# Mutating a minibinder against a bacterial CoA-binding protein

The surface this binder covers on a bacterial CoA-binding protein is mostly loops, with a few helical residues alongside. It offers prolines, a tyrosine and exposed backbone, plus both basic and acidic side chains. Every structure and outcome here is a computational prediction, with nothing measured at the bench.

Target sequence: MATRDQEELIVDFVNRRVWAIVGASQDRNKYGNRVFRSLRQSGYKVYPVNPNTTEVEGAVTYATLADLPELPEVVNLVVPPAVTEQGVRTAHKLGLTRIWMQPGAESDEAIEFCETHGMQLVYDDCAMVRKREWE

Starting binder, 70 residues: MELKDMTAKELIQFRKENGLKMYSEVADLSEEEYAEAILKAIRGEVTDLTPYVNKRFMRKVKEKWEELNQ

Folding the sequences together gives this model.
């Protein structure tokens, strides 16, 4: 459940247009693929990040956050907790401060890392539900 | 019956009855496979899936079980 502070972050994050989707997958049955497609259909500029594929739904896919051609405004994590733990450390190193952990991707360690390193964090909520539509 | 003695199907039913969301899709496992990994972790068994099990979900399951079985 979102707290009052998290609701403010949610509103802020969904009004940022450029996102990285870490864990975006070619498999249309997987959560990462659905999240990627949903945000792109709503007009977000979304970069799929996945070291195991070069393309997702026709978009060039990047192996790491460091490979992206521009800095995303929001990093959305759709990966298992252990991968999320490494993902937030990578994001921090790159100066990426807005983190959204999709349901199931969160861990106490990843949350604590964000909280102790001045990162803004949303978890226990789904971007597909909270997103806005863009023109 | 103790929590560690549940089957995967019983855990899936338990979480549904108690409104606990189990997000197996991020682990690339079926719901039944994920429930089995959770139960192995509850029993203290360390497997190659243990790092991918959501420990917060495990904690919510344990807390709800204890609440209902006091």
């Amino acid at each position: 459940m979102a707290t009052r502070d998290q609701e403010e972050l949610i509103v802020d994050f969904v009004n940022r247009r450029v996102w990285a989707i870490v864990g975006a997958s070619q498999d249309r049955n997987k959560y990462g693929n659905r999240v990627f497609r949903s945000l792109r259909q709503s007009g977000y500029k979304v970069y799929p990040v996945n070291p195991n594929t070069t393309e997702v739904e026709g978009a060039v896919t990047y192996a790491t956050l460091a490979d992206l051609p521009e800095l995303p405004e929001v990093v959305n994590l759709v990966v298992p907790p252990a991968v999320t733990e490494q993902g937030v450390r990578t994001a921090h190193k790159l100066g990426l401060t807005r983190i959204w952990m999709q349901p199931g991707a969160e861990s106490d360690e990843a949350i604590e890392f964000c909280e102790t390193h001045g990162m803004q964090l949303v978890y226990d909520d789904c971007a597909m539900v909270r997103k806005r539509e863009w023109e | 019956m103790e929590l560690k003695d549940m089957t995967a199907k019983e855990l899936i039913q338990f979480r549904k009855e108690n409104g606990l969301k189990m997000y197996s899709e991020v682990a690339d496992l079926s719901e039944e496979e994920y429930a089995e990994a959770i139960l192995k972790a509850i029993r203290g068994e360390v497997t190659d899936l243990t790092p991918y099990v959501n420990k917060r979900f495990m904690r919510k399951v344990k807390e709800k079980w204890e609440e209902l079985n006091q």

The binder starts out making contact through loop residues Y23, E25, V26, D28, Y52 and N54, and through R56 and R59 in helix 3. Each step mutates the current lead, meaning the best design so far, and is compared with it.

## Step 1: Y23→R

Binder loop residue Y23 rests against target P103 and G104. With arginine, predicted binding is reduced, and the starting design remains the lead. The variant cannot be placed reliably, perhaps because a flexible, charged chain replaces a flat ring poorly on this uncharged patch.

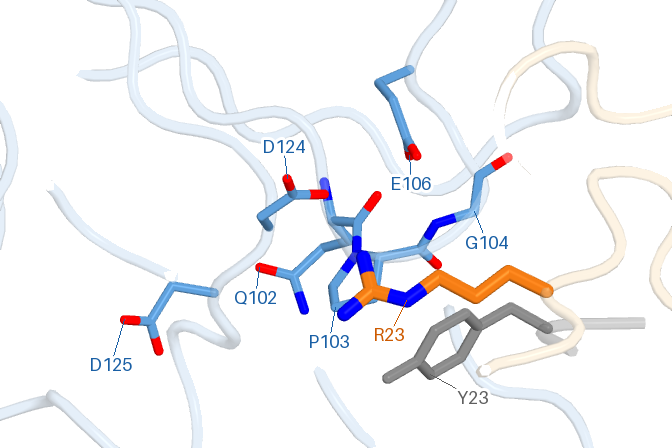
Y23→R laid onto the earlier pose, with the old side chain gray, the new one orange and target residues, including P103 and G104, blue. These views use one predicted model apiece and draw its polar contacts as dashes; the text counts only contacts that most of the models share.

## Step 2: V46→K

V46 sits in a binder loop and has no consistent contact with the target. The lysine variant scores above the starting design and becomes the current lead. K46 makes no steady contact either. Elsewhere, binder E25 gains packing against target Y31, while binder R56 loses it against target S107. These shifts don't clearly explain the gain.

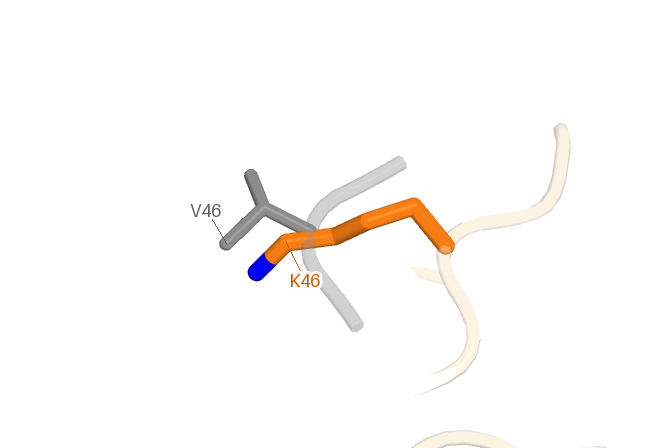
V46→K, with no target residue near enough to draw.

## Step 3: N54→Y

The binder's loop residue N54 touches target P81 and hydrogen-bonds to the backbone of G104 and E106. The modelled interaction gets much weaker with tyrosine, so N54 stays. No dependable binding mode emerges. A bulky ring probably cannot fit where the small amide reaches the backbone.

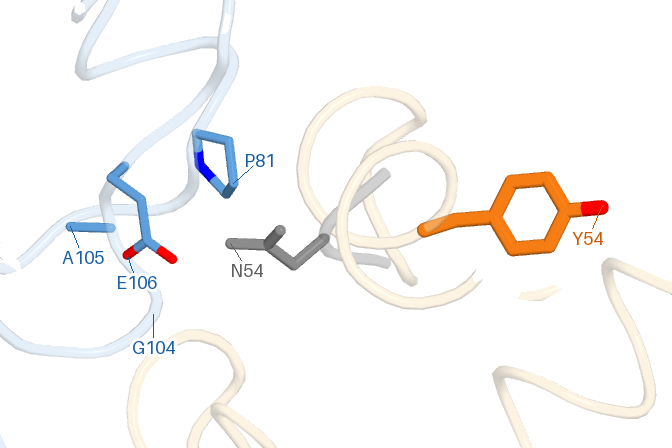
N54→Y laid onto the earlier pose, beside target P81, G104, A105 and E106.

## Step 4: Y52→F

This mutation removes the hydroxyl from binder loop residue Y52, which lies against target P80. Predicted binding is weaker, and the lead keeps its tyrosine. The pose becomes uncertain even though the ring remains. That suggests the hydroxyl matters, although the contacts don't show how.

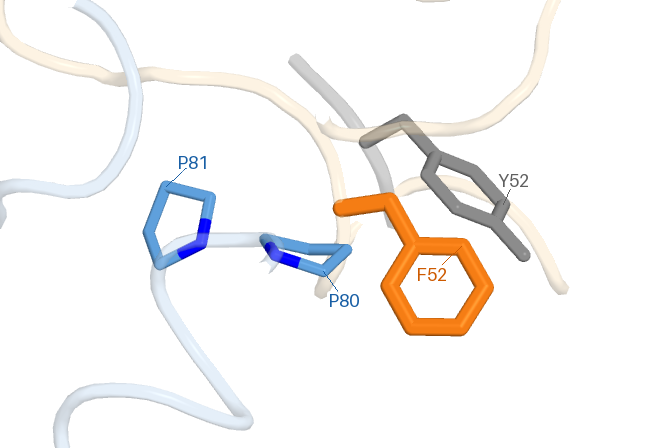
Y52→F next to target P80 and P81.

## Step 5: D28→G

In the current lead, loop residue D28 leans on target K30. The glycine variant scores below the lead and is dropped. G28 only grazes K30, and binder E25 loses its contact with target Y31. Removing the side chain likely costs packing and loosens the loop.

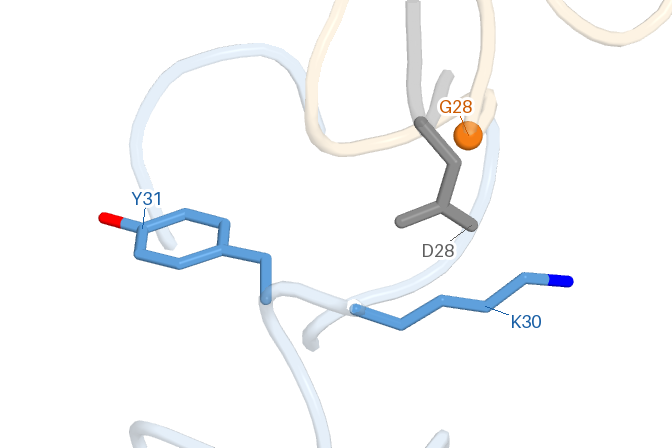
D28→G with target K30 and Y31.

## Step 6: Y23→M

Methionine now replaces the binder ring that covers target P103 and G104. Predicted binding is reduced, so Y23 is retained. M23 keeps both contacts and also reaches target Y31, so the contacts alone don't explain the loss. A rigid ring may simply match this surface better.

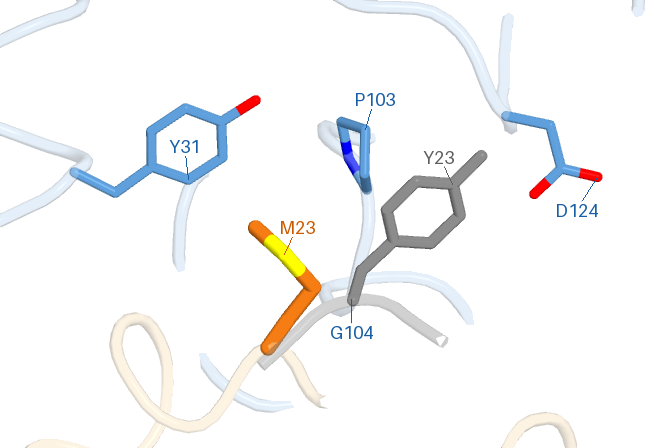
Y23→M among target Y31, P103, G104 and D124.

## Step 7: R56→K

From binder helix 3, R56 forms a salt bridge with target D108 and lies against I111. Lysine makes the modelled interaction far weaker and is rejected. The charge is preserved, yet the binder has no reliable placement. Arginine's longer reach and flat, hydrogen-bonding guanidinium group are probably what this site needs.

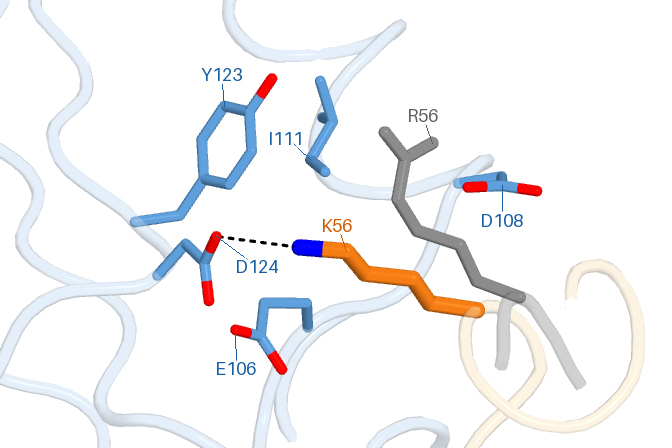
R56→K near target E106, D108, I111 and D124.

## Step 8: V26→I

Binder loop residue V26 nestles among target Y31, V79, P80, G104 and A105. With isoleucine the modelled interaction gets stronger, and this variant takes over as the current lead. I26 trades the P80 contact for V78 and keeps the others, while binder N54 gains a hydrogen bond to target E106. The extra carbon plausibly fills this largely nonpolar pocket better.

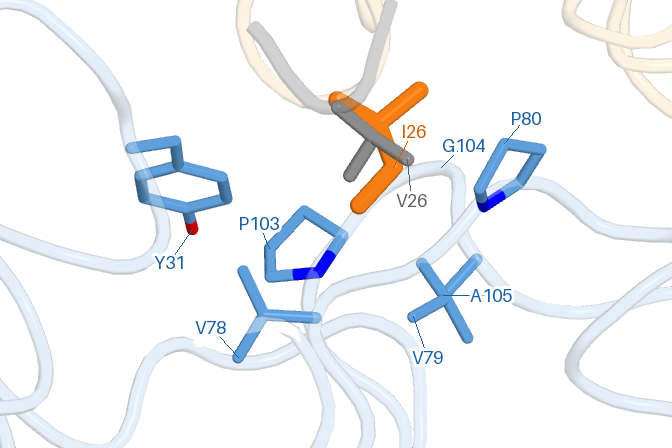
V26→I surrounded by target Y31, V78, V79, P80, G104 and A105.

## Step 9: R56→S

In the new lead, R56 touches target E106, S107, D108 and I111, with a salt bridge to D108. Serine scores far below it, and arginine stays. The prediction settles on no trustworthy pose. Serine lacks both charge and reach, which fits the idea that this site needs arginine specifically.

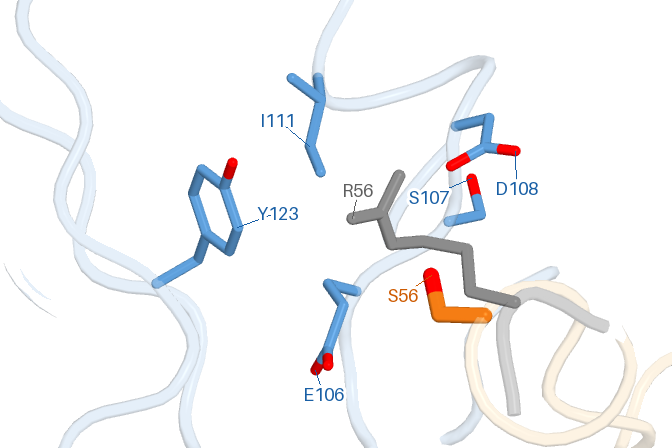
R56→S beside target E106, S107, D108 and I111.

## Step 10: D28→E

Binder D28 now contacts target K30 and hydrogen-bonds to the backbone of Y31. Predicted binding is weaker with glutamate, leaving the lead as it is. E28 still touches K30 and forms a salt bridge with it, but the backbone bond is gone. Aspartate's length seems to suit this spot better than a longer side chain or none.

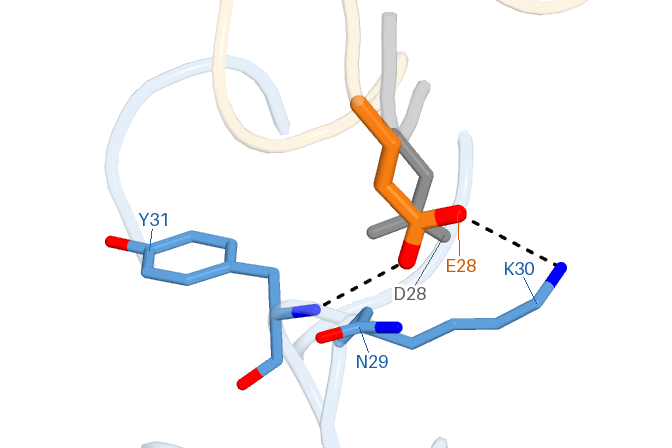
D28→E alongside target N29, K30 and Y31.

## Step 11: Y52→K

Here lysine takes the place of the binder tyrosine resting on target P80. Predicted binding is sharply reduced, and the mutation is discarded. The complex has no convincing arrangement. Proline often stacks well against tyrosine, and a charged, flexible chain likely offers no equivalent face.

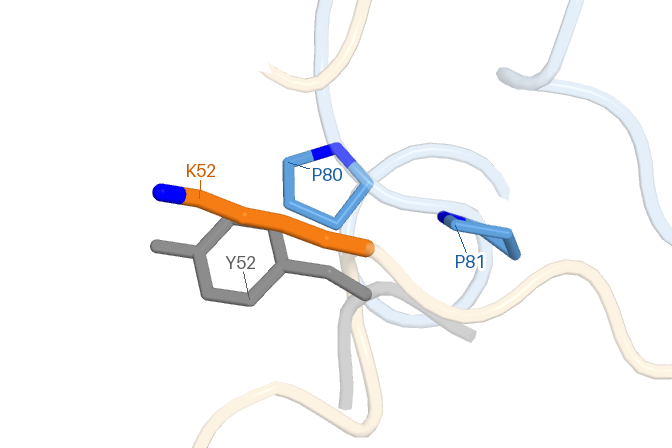
Y52→K laid onto the earlier pose, by target P80 and P81.

## Step 12: I26→A

Binder I26 contacts target Y31, V78, V79, G104 and A105. The alanine variant scores far below the current lead, which keeps I26. A26 loses that packing and makes only a backbone hydrogen bond to target K30.

Other binder residues suffer too: Y23 leaves target G104, E25 loses its salt bridge to target R34, and N54 loses a hydrogen bond to target E106. A filled pocket appears to hold the surrounding interface in position.

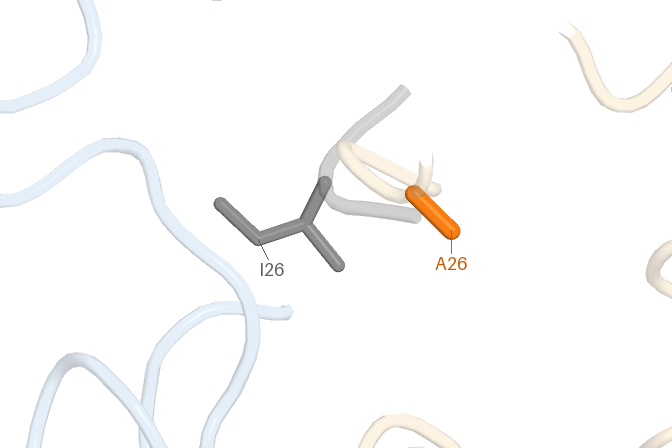
I26→A with the old binder laid onto the new pose and no target residue close enough to draw.

## Step 13: P51→E

P51, in a binder loop, only brushes target P80, P81 and A82. The modelled interaction gets weaker with glutamate, so proline remains. E51 has just marginal contact with P80 and P81. The cost may come from losing proline's rigidity next to binder Y52.

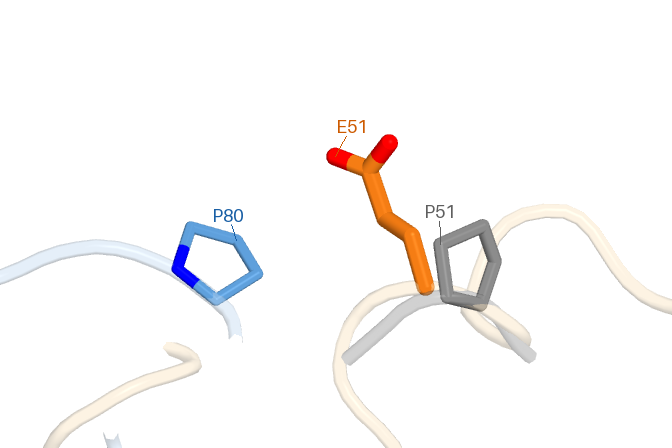
P51→E near target P80.

## Step 14: Y52→I

This step puts a branched hydrocarbon where binder Y52 meets target P80. Predicted binding is much weaker, and the lead is unchanged. Again the binder cannot be positioned with confidence. Hydrophobicity alone seems insufficient: phenylalanine's smaller loss points to the aromatic ring, with a further contribution from the hydroxyl.

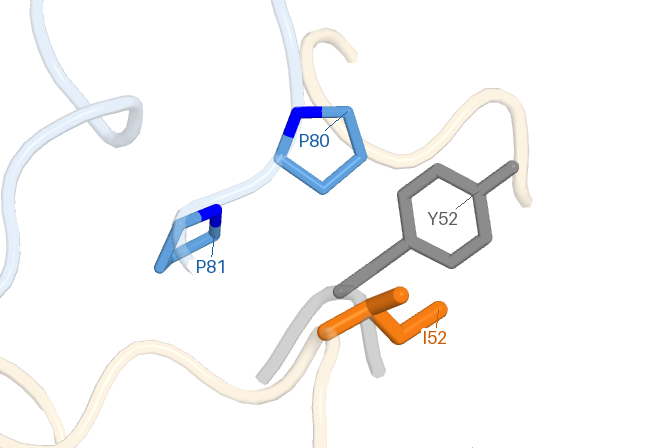
Y52→I with target P80 and P81.

## Step 15: E25→N

Binder loop residue E25 lies against target Y31 and forms a salt bridge with R34. Predicted binding is improved with asparagine, making this the current lead. N25 keeps the Y31 contact but gives up the salt bridge, and binder R56 stops packing against target E106. The contacts don't account for the gain, though an exposed salt bridge can be worth little when water competes for both charges.

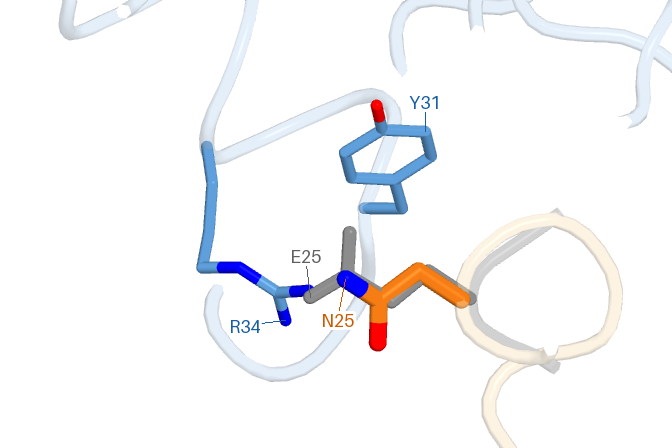
E25→N beside target Y31 and R34.

## Step 16: P51→A

In this lead, binder P51 skims target P80 and P81. Alanine scores below proline and is not carried forward. A51 makes the same faint contacts, so they offer no explanation. As with glutamate, a more flexible loop is a plausible cause.

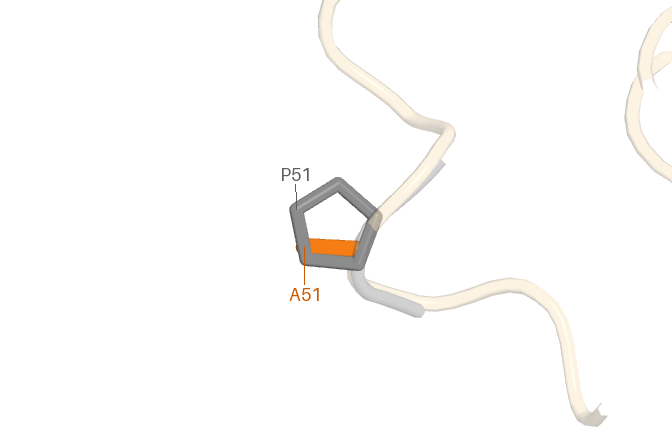
P51→A, with no target residue within drawing range.

## The final design and what the target favors

The best design combines V46→K, V26→I and E25→N. Its predicted binding is far stronger than that of the starting design, and its interface is modelled with confidence.

Final sequence: MELKDMTAKELIQFRKENGLKMYSNIADLSEEEYAEAILKAIRGEKTDLTPYVNKRFMRKVKEKWEELNQ

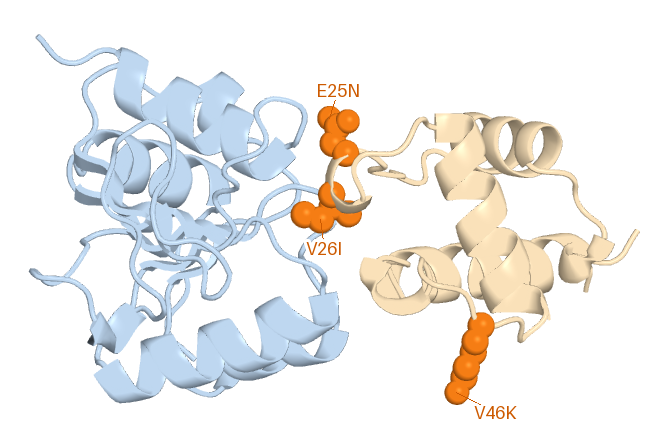
The whole final complex, with the target pale blue, the binder pale orange and the side chains that differ from the start as orange spheres.

The predictions favor a substantial hydrophobic side chain at binder position 26, in the pocket formed by target Y31, V78, V79, G104 and A105. Isoleucine does better than valine, and alanine does far worse. They also favor tyrosines at binder positions 23 and 52, against target P103 and P80 respectively.

Among polar residues, shape seems to count as much as charge. The modelled interface uses binder D28 to reach the backbone of target Y31, and binder N54 to reach the backbone of target G104 and E106. Binder R56 pairs with target D108, as does R59, which no step tests. Asparagine is preferred to glutamate at binder position 25, and lysine to valine at 46, for reasons the contacts leave open.

On these predictions, avoid emptying the pocket at 26, replacing either interface tyrosine, putting a bulky ring at 54 or removing the proline at 51. Be wary of conservative swaps as well, since Y52→F, D28→E and especially R56→K all reduce predicted binding.